# Mutating a nanobody against a phage protein

Target, a phage protein: MKHKLLKIANDLNTLIIYSKENVECSFETGVCEDEVILFFHHYSDEYNTEVKNILFAEYHTSEALHDKFELAKKVIKGECLIDE

Starting nanobody (both chains are numbered sequentially): QVQLVESGGGLVQAGGSLRLSCAVSGRTLYIVYMGWFRQAPGKEREFVATILTRPGNTLYADSVKGRFTISRDTAKNMVFLQMNSLKIEDTALYYCAVSNADSYSNFIRGSDVDYWGQGTQVTVSS

Computed backbone of the complex, before any changes:
């Protein structure tokens, strides 16, 4: 599972760093007691909180991680919001 | 699993102030939303305030804006609700609540909550 999370982190960070879109986002890696968790943050005035998160955790299924990853890619490309 | 313990409720006169505390323990790394809900007698449980653990943005119910402030102590893993200018209609059982980001909601509905505290009573007298 950790190797999947590492690949997701590397791929999303690459997309964020080289993005030519005017999309405000950030990425965070957390570790606690040998458990890895990833947070993708998207900032938008369309959100009531002005930010929403996509969480990638070791307890998520491979299918859930894939769906979350595909959503994050669309958001980085400016194609949708989190919840679309 | 996550455990929540509220404290700080009590009896207060209208116009007064009270500070609620919630100690959060367990596997808290994945908790993204922390907040407060309340339930007055004979009414449904309603949203009061929420704070995102990352990056710390907040949201308030209209009925409490400008009077209540939610905050965190990340080192002690606690969340607080500072209640100022209290009104009789603020009388309720106040619940600490937390959630992860899986729902993508704004954490304003009880159905968005993953873990509830037991509640602490706030009573505002005239």
């Amino acid at each position: 599972m950790k190797h999947k999370l590492l690949k997701i982190a590397n791929d999303l960070n690459t997309l964020i760093i080289y993005s030519k879109e005017n999309v405000e986002c950030s990425f965070e890696t957390g570790v606690c007691e040998d458990e890895v968790i990833l947070f993708f943050h998207h900032y938008s005035d369309e959100y009531n909180t002005e930010v929403k998160n996509i969480l990638f955790a070791e307890y998520h299924t491979s299918e859930a991680l894939h769906d979350k990853f595909e959503l994050a890619k669309k958001v980085i490309k400016g194609e949708c919001l989190i919840d679309e | 699993q996550v455990q929540l313990v509220e404290s700080g409720g009590g009896l207060v006169q209208a116009g007064g102030s009270l500070r609620l505390s919630c100690a959060v323990s367990g596997r808290t790394l994945y908790i993204v939303y922390m907040g407060w809900f309340r339930q007055a007698p004979g009414k449904e449980r309603e949203f009061v305030a929420t704070i995102l653990t990352r990056p710390g943005n907040t949201l308030y119910a209209d009925s409490v804006k400008g009077r209540f402030t939610i905050s965190r102590d990340t080192a002690k893993n606690m969340v607080f609700l500072q209640m100022n200018s209290l009104k009789i209609e603020d009388t309720a059982l106040y619940y600490c609540a937390v959630s992860n980001a899986d729902s993508y909601s704004n954490f304003i509905r009880g159905s968005d909550v993953d873990y509830w505290g037991q509640g602490t009573q706030v009573t505002v007298s005239s």

Every structure here, and every gain, loss or tie in binding, is computed rather than measured.

1. The first variant combines R54Q and P55D in CDR2 with S103R in CDR3. R54 forms a salt bridge with target E28, lies against F39 and bonds to N53 through the backbone; P55 rests on target V51, and S103 has no regular partner. There is reason to expect that these mutations weaken binding. The complex cannot be modelled reliably. Losing the salt bridge and placing an acid near a hydrophobic patch are both plausible causes, and the starting design remains the parent sequence.

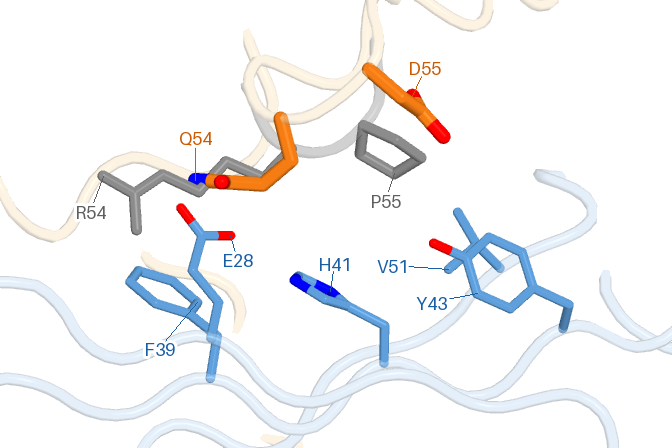
R54Q and P55D near target E28, F39, H41, Y43 and V51, with old side chains gray, new ones orange and target residues blue. In every panel, a dashed line is a polar contact in that particular model; some don't hold up in repeat predictions, and the text doesn't count them.

2. S105N lengthens a CDR3 serine that has no lasting contact with the target. With it installed, the binder is predicted to prove equivalent to the parent sequence, which is retained. N105 only grazes target K52, while binder Y104 slips off target I54. The amide apparently finds little to do.

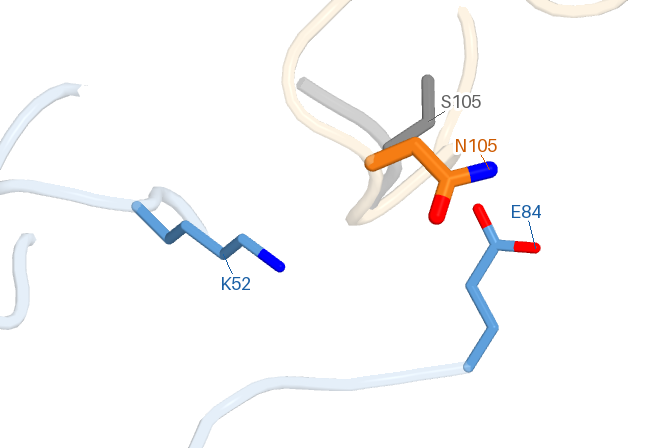
S105N with target K52 and E84.

3. N106D puts a charge on a CDR3 residue that leans against target N48. The N106D form is expected to grip the target about as tightly, and is not adopted. Contact with N48 fades, and binder Y104 again leaves target I54. The acid gains no salt bridge, although target K52 is nearby.

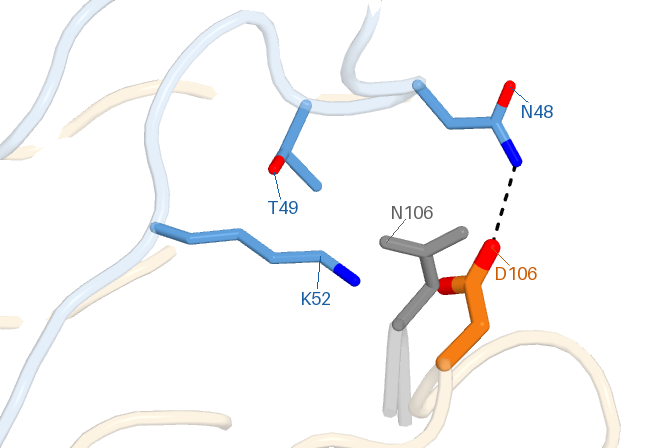
N106D with target N48, T49 and K52.

4. N57D alters a CDR2 asparagine that hydrogen-bonds to the backbone of target T49 and rests against V51. The predicted verdict on binding is that it worsens, so N57 stays. No dependable arrangement of the complex emerges. Aspartate has a similar shape but cannot donate a hydrogen bond, and its charge may sit poorly near target E50.

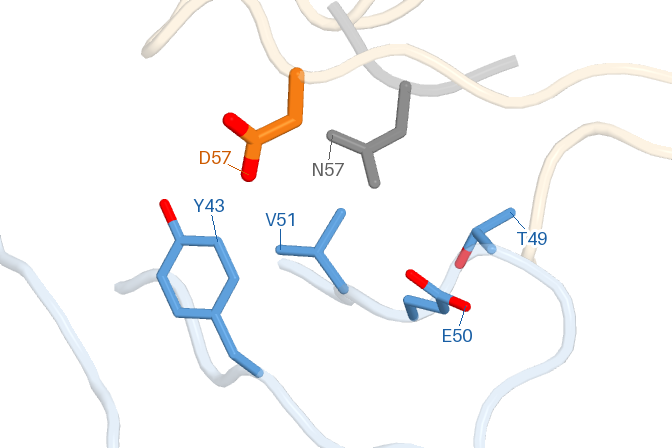
N57D with target Y43, T49, E50 and V51.

5. R54L, D102T and S105N come together. R54 pairs with target E28, D102 in CDR3 forms a salt bridge with target K68 and a hydrogen bond with H60, and S105 is unengaged. Carrying all three, the binder is predicted to attach less firmly, and they are dropped. Its placement on the target becomes uncertain. Since S105N alone is neutral, suspicion falls on the removal of two charged partners.

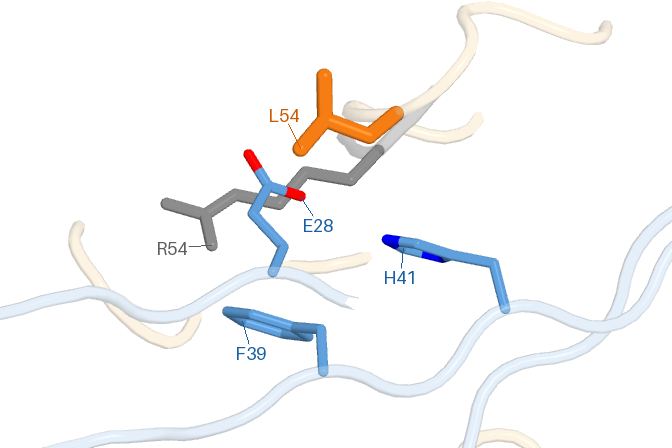
R54L with target E28, F39 and H41.

6. The next variant carries L29F, L59F and S105G. In CDR1, L29 touches target C32 and I37; in CDR2, L59 meets target N48; S105 has no partner. This binder is predicted to outbind the parent sequence and takes its place. F29 covers target G30 and V31 as well as C32 and I37, F59 keeps N48, and G105 brushes target K52 and E84. Binder N57 also settles against target T49, and binder N106 gains a hydrogen bond to target K52. The broad ring at 29 plausibly suits this nonpolar stretch of strand, but no mutation can be credited individually.

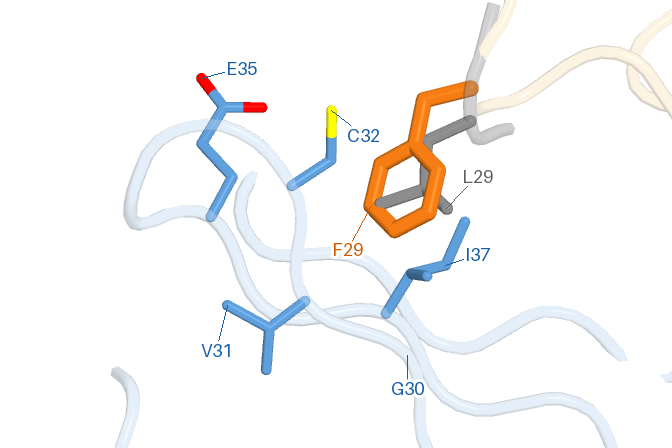
L29F with target G30, V31, C32, E35 and I37.

7. Y33F removes the hydroxyl from a CDR1 tyrosine in faint contact with target T49 and K52. There is reason to expect weaker binding, and Y33 is kept. F33 has no consistent contact. Binder P55 gains target Y43, but binder N100 loses its hydrogen bond to target Y59, and binder R109 its salt bridge to target E84. The hydroxyl may help position CDR3 indirectly.

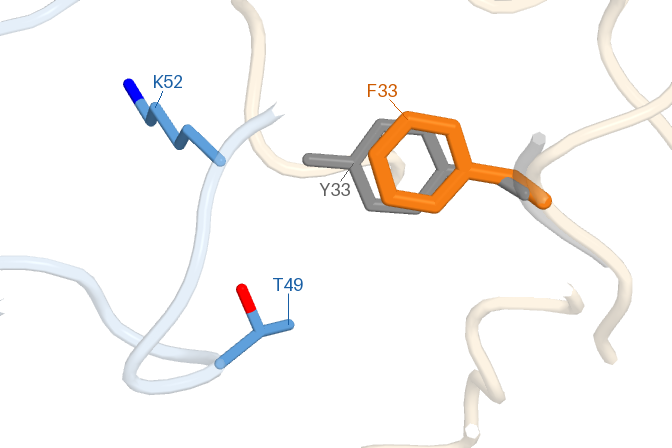
Y33F with target T49 and K52.

8. R54Y, F59L and R109G replace the partners of target E28, N48 and E84, respectively. With these installed, the binder is predicted to prove far inferior, and the parent sequence stands. No trustworthy model of the complex results. Both arginines supplied salt bridges, so positive charge facing these acids probably matters, although their separate shares are unknown.

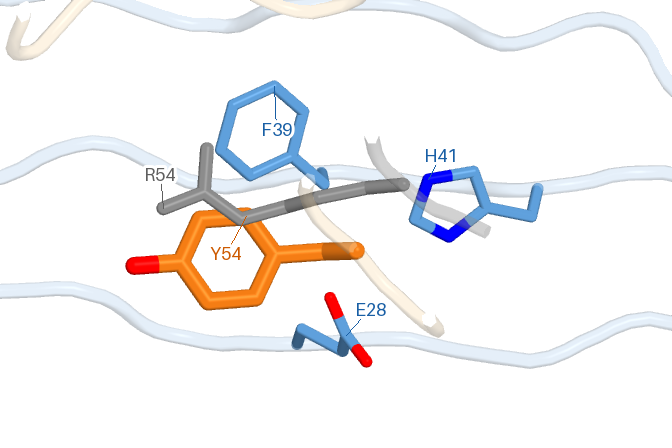
R54Y with target E28, F39 and H41.

9. P55V exchanges the CDR2 proline lying against target V51. The P55V form is predicted to grip more tightly and becomes the parent sequence. V55 and binder R54 both now reach target H41, though R54 gives up its backbone bond to target N53 and binder N57 rests less on target T49. Valine probably keeps the site nonpolar while freeing the loop to settle against the strands.

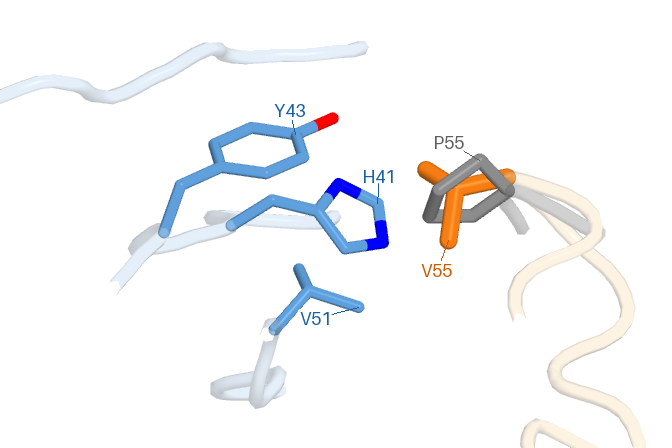
P55V with target H41, Y43 and V51.

10. S103I enlarges a CDR3 serine that just reaches target E84. By prediction, binding is greatly worsened, and the mutation is discarded. I103 finds no stable partner, and three other binder residues lose contacts: V32 with target N53, R54 with target H41, and N100 with target Y59. A branched hydrophobic side chain here seems to disturb how the binder sits.

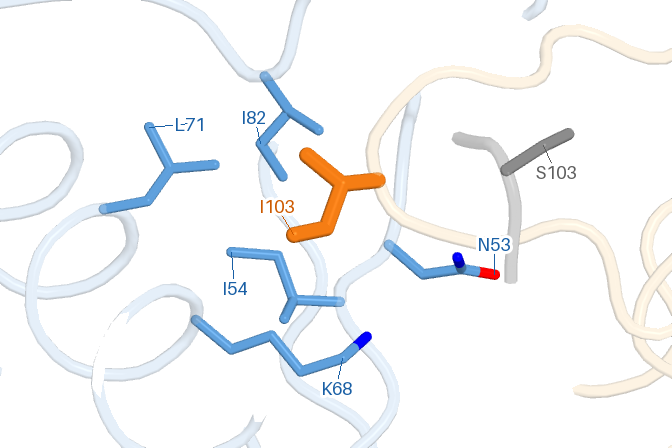
S103I, with the old binder laid onto the new pose, near target N53, I54, K68, L71 and I82.

11. A101G trims a CDR3 alanine that has no regular target contact. Carrying it, the binder is expected to attach more firmly, and this variant becomes the parent sequence. G101 only skims target N53, and binder D102 loses a hydrogen bond to target Y59. The contacts do not explain the gain; glycine may permit a more comfortable loop conformation.

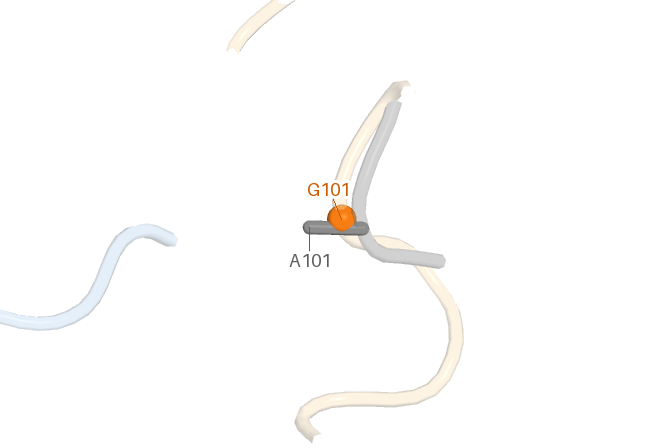
A101G, with no target residue close enough to be drawn.

12. Y104N shrinks a CDR3 tyrosine that nestles against target L71, I82 and D83 and bonds through the backbone to K52. The variant is predicted to underperform the parent sequence by a wide margin and is set aside. N104 keeps the backbone bond, touches target I82, D83 and E84, and bonds to the D83 backbone, but no longer reaches L71. Binder N106 also leaves target N48. Added polar contacts seem a poor substitute for a ring against hydrophobic side chains.

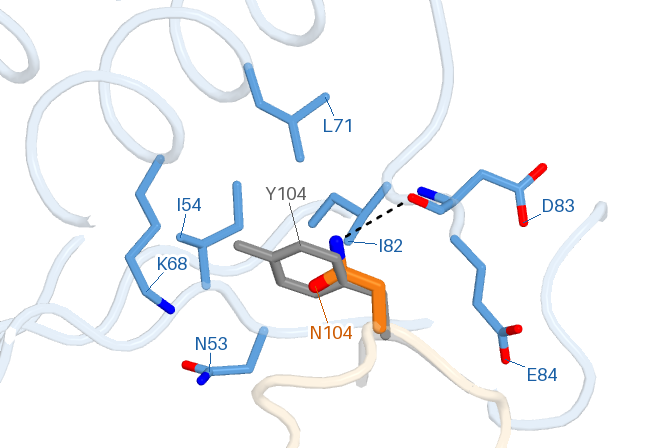
Y104N with target N53, I54, K68, L71, I82, D83 and E84.

13. N100I replaces the CDR3 asparagine that hydrogen-bonds to target Y59. There is reason to expect much weaker binding, so N100 remains. I100 makes only glancing contact with target L55 and Y59, and binder V55 loses target V51. Binder D102 picks up a bond to Y59, but this apparently cannot make up for the missing amide.

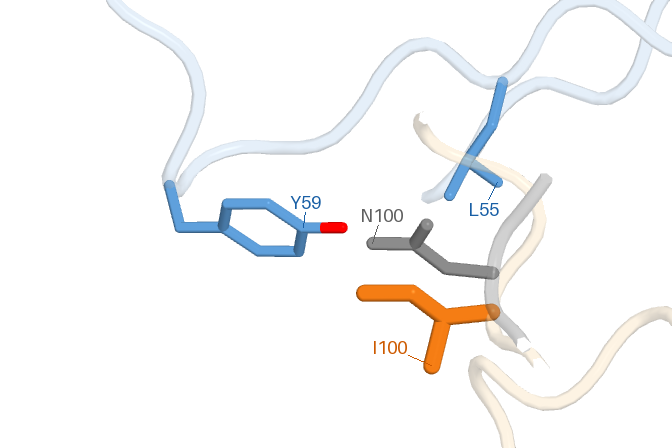
N100I with target L55 and Y59.

14. Y104W enlarges the ring that meets target L71, I82 and D83. With it installed, the binder is predicted to prove inferior, and tyrosine is retained. W104 preserves the backbone bond to target K52 and touches I54, K68, L71 and I82, but not D83. Meanwhile, binder F29 shifts from target G30 and V31 toward E35. The penalty is smaller than with asparagine, suggesting a site that prefers an aromatic ring of tyrosine's size.

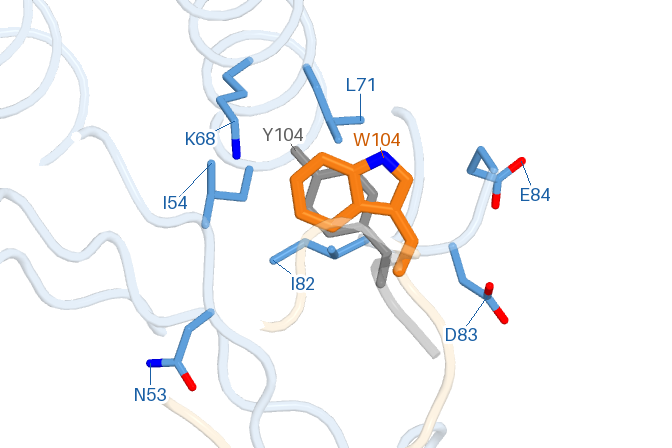
Y104W with target N53, I54, K68, L71, I82, D83 and E84.

15. F59L, D102Y and G105S are combined. F59 lies against target N48 and T49, D102 engages target H60 and K68, and G105 grazes target K52. This form is predicted to grip far less tightly and is not carried forward. L59 keeps both contacts and S105 remains marginal, whereas Y102 merely leans on H60, with neither hydrogen bond nor salt bridge. Loss of the acid is the likeliest cause, though the two reversions may contribute.

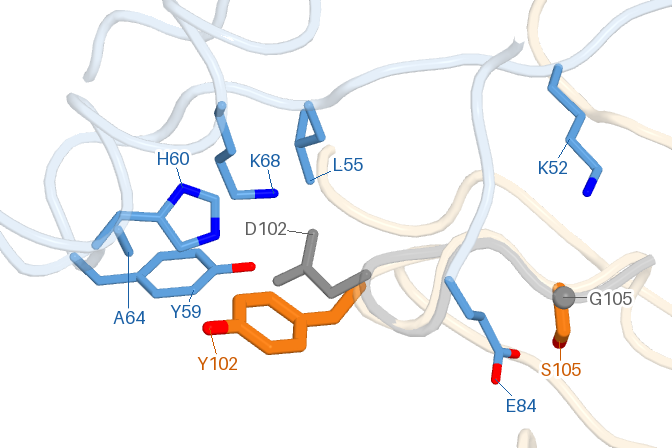
D102Y and G105S with target K52, L55, Y59, H60, A64, K68 and E84.

16. S103N changes the serine at the fringe of target E84. The computed verdict is that binding holds steady, and the parent sequence is unchanged. N103 touches E84 just as lightly, while binder F29 trades target G30 and V31 for E35. This position seems to accept a modest polar group far better than isoleucine.

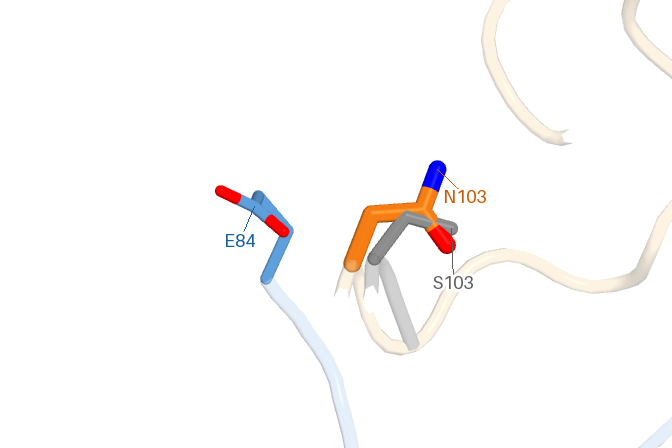
S103N with target E84.

17. R27K swaps the CDR1 arginine that forms a salt bridge with target E35. Carrying it, the binder is expected to attach with about equal firmness, and R27 stays. K27 makes the same bridge, suggesting that either positive side chain serves.

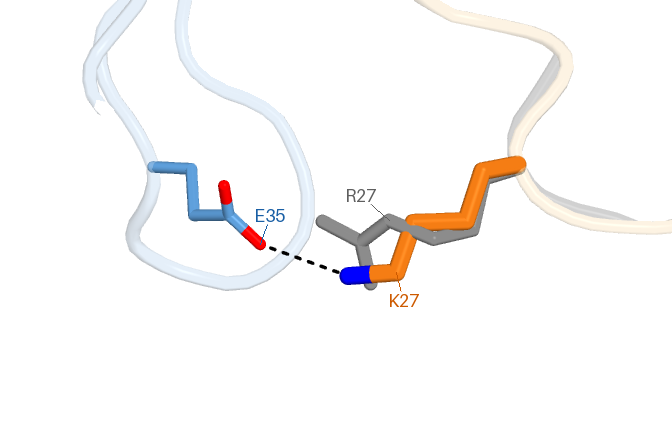
R27K with target E35.

The best design is variant 11, which carries L29F, P55V, L59F, A101G and S105G. Its complex is modelled with confidence, and it is predicted to bind far better than the starting nanobody.

Final sequence: QVQLVESGGGLVQAGGSLRLSCAVSGRTFYIVYMGWFRQAPGKEREFVATILTRVGNTFYADSVKGRFTISRDTAKNMVFLQMNSLKIEDTALYYCAVSNGDSYGNFIRGSDVDYWGQGTQVTVSS

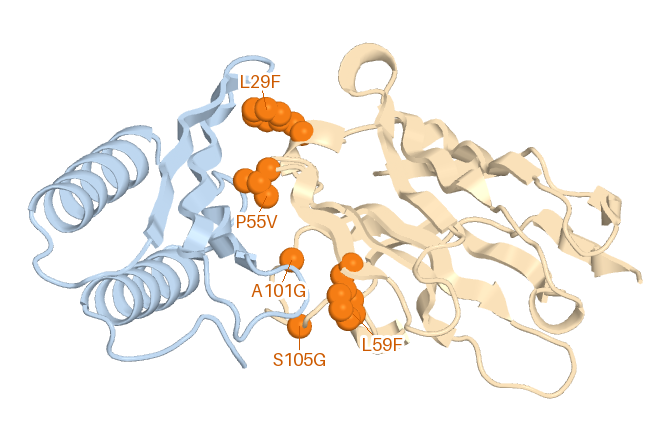
The final complex, with the target pale blue, the binder pale orange and the side chains that differ from the start shown as orange spheres.

Against this target, the predictions favor complementary charges around a largely nonpolar contact surface. Binder R54, R109 and either arginine or lysine at 27 face target E28, E84 and E35, respectively, while binder D102 meets target K68 and H60. The support for R54, D102 and R109 comes from combined mutations. Binder Y104 suits the patch at target L71 and I82, and V55 suits target H41 and V51. The favored combination of F29, F59 and G105 places rings against target G30 to C32 and I37, and against N48 and T49.

The predictions also favor keeping the binder's hydrogen-bonding amides, N57 for the backbone of target T49 and N100 for target Y59, along with tyrosine at 33, glycine at 101 and a small polar residue at 103. They disfavor aspartate at 57, isoleucine at 100 or 103, phenylalanine at 33, asparagine or tryptophan at 104, and combinations that remove the salt bridges.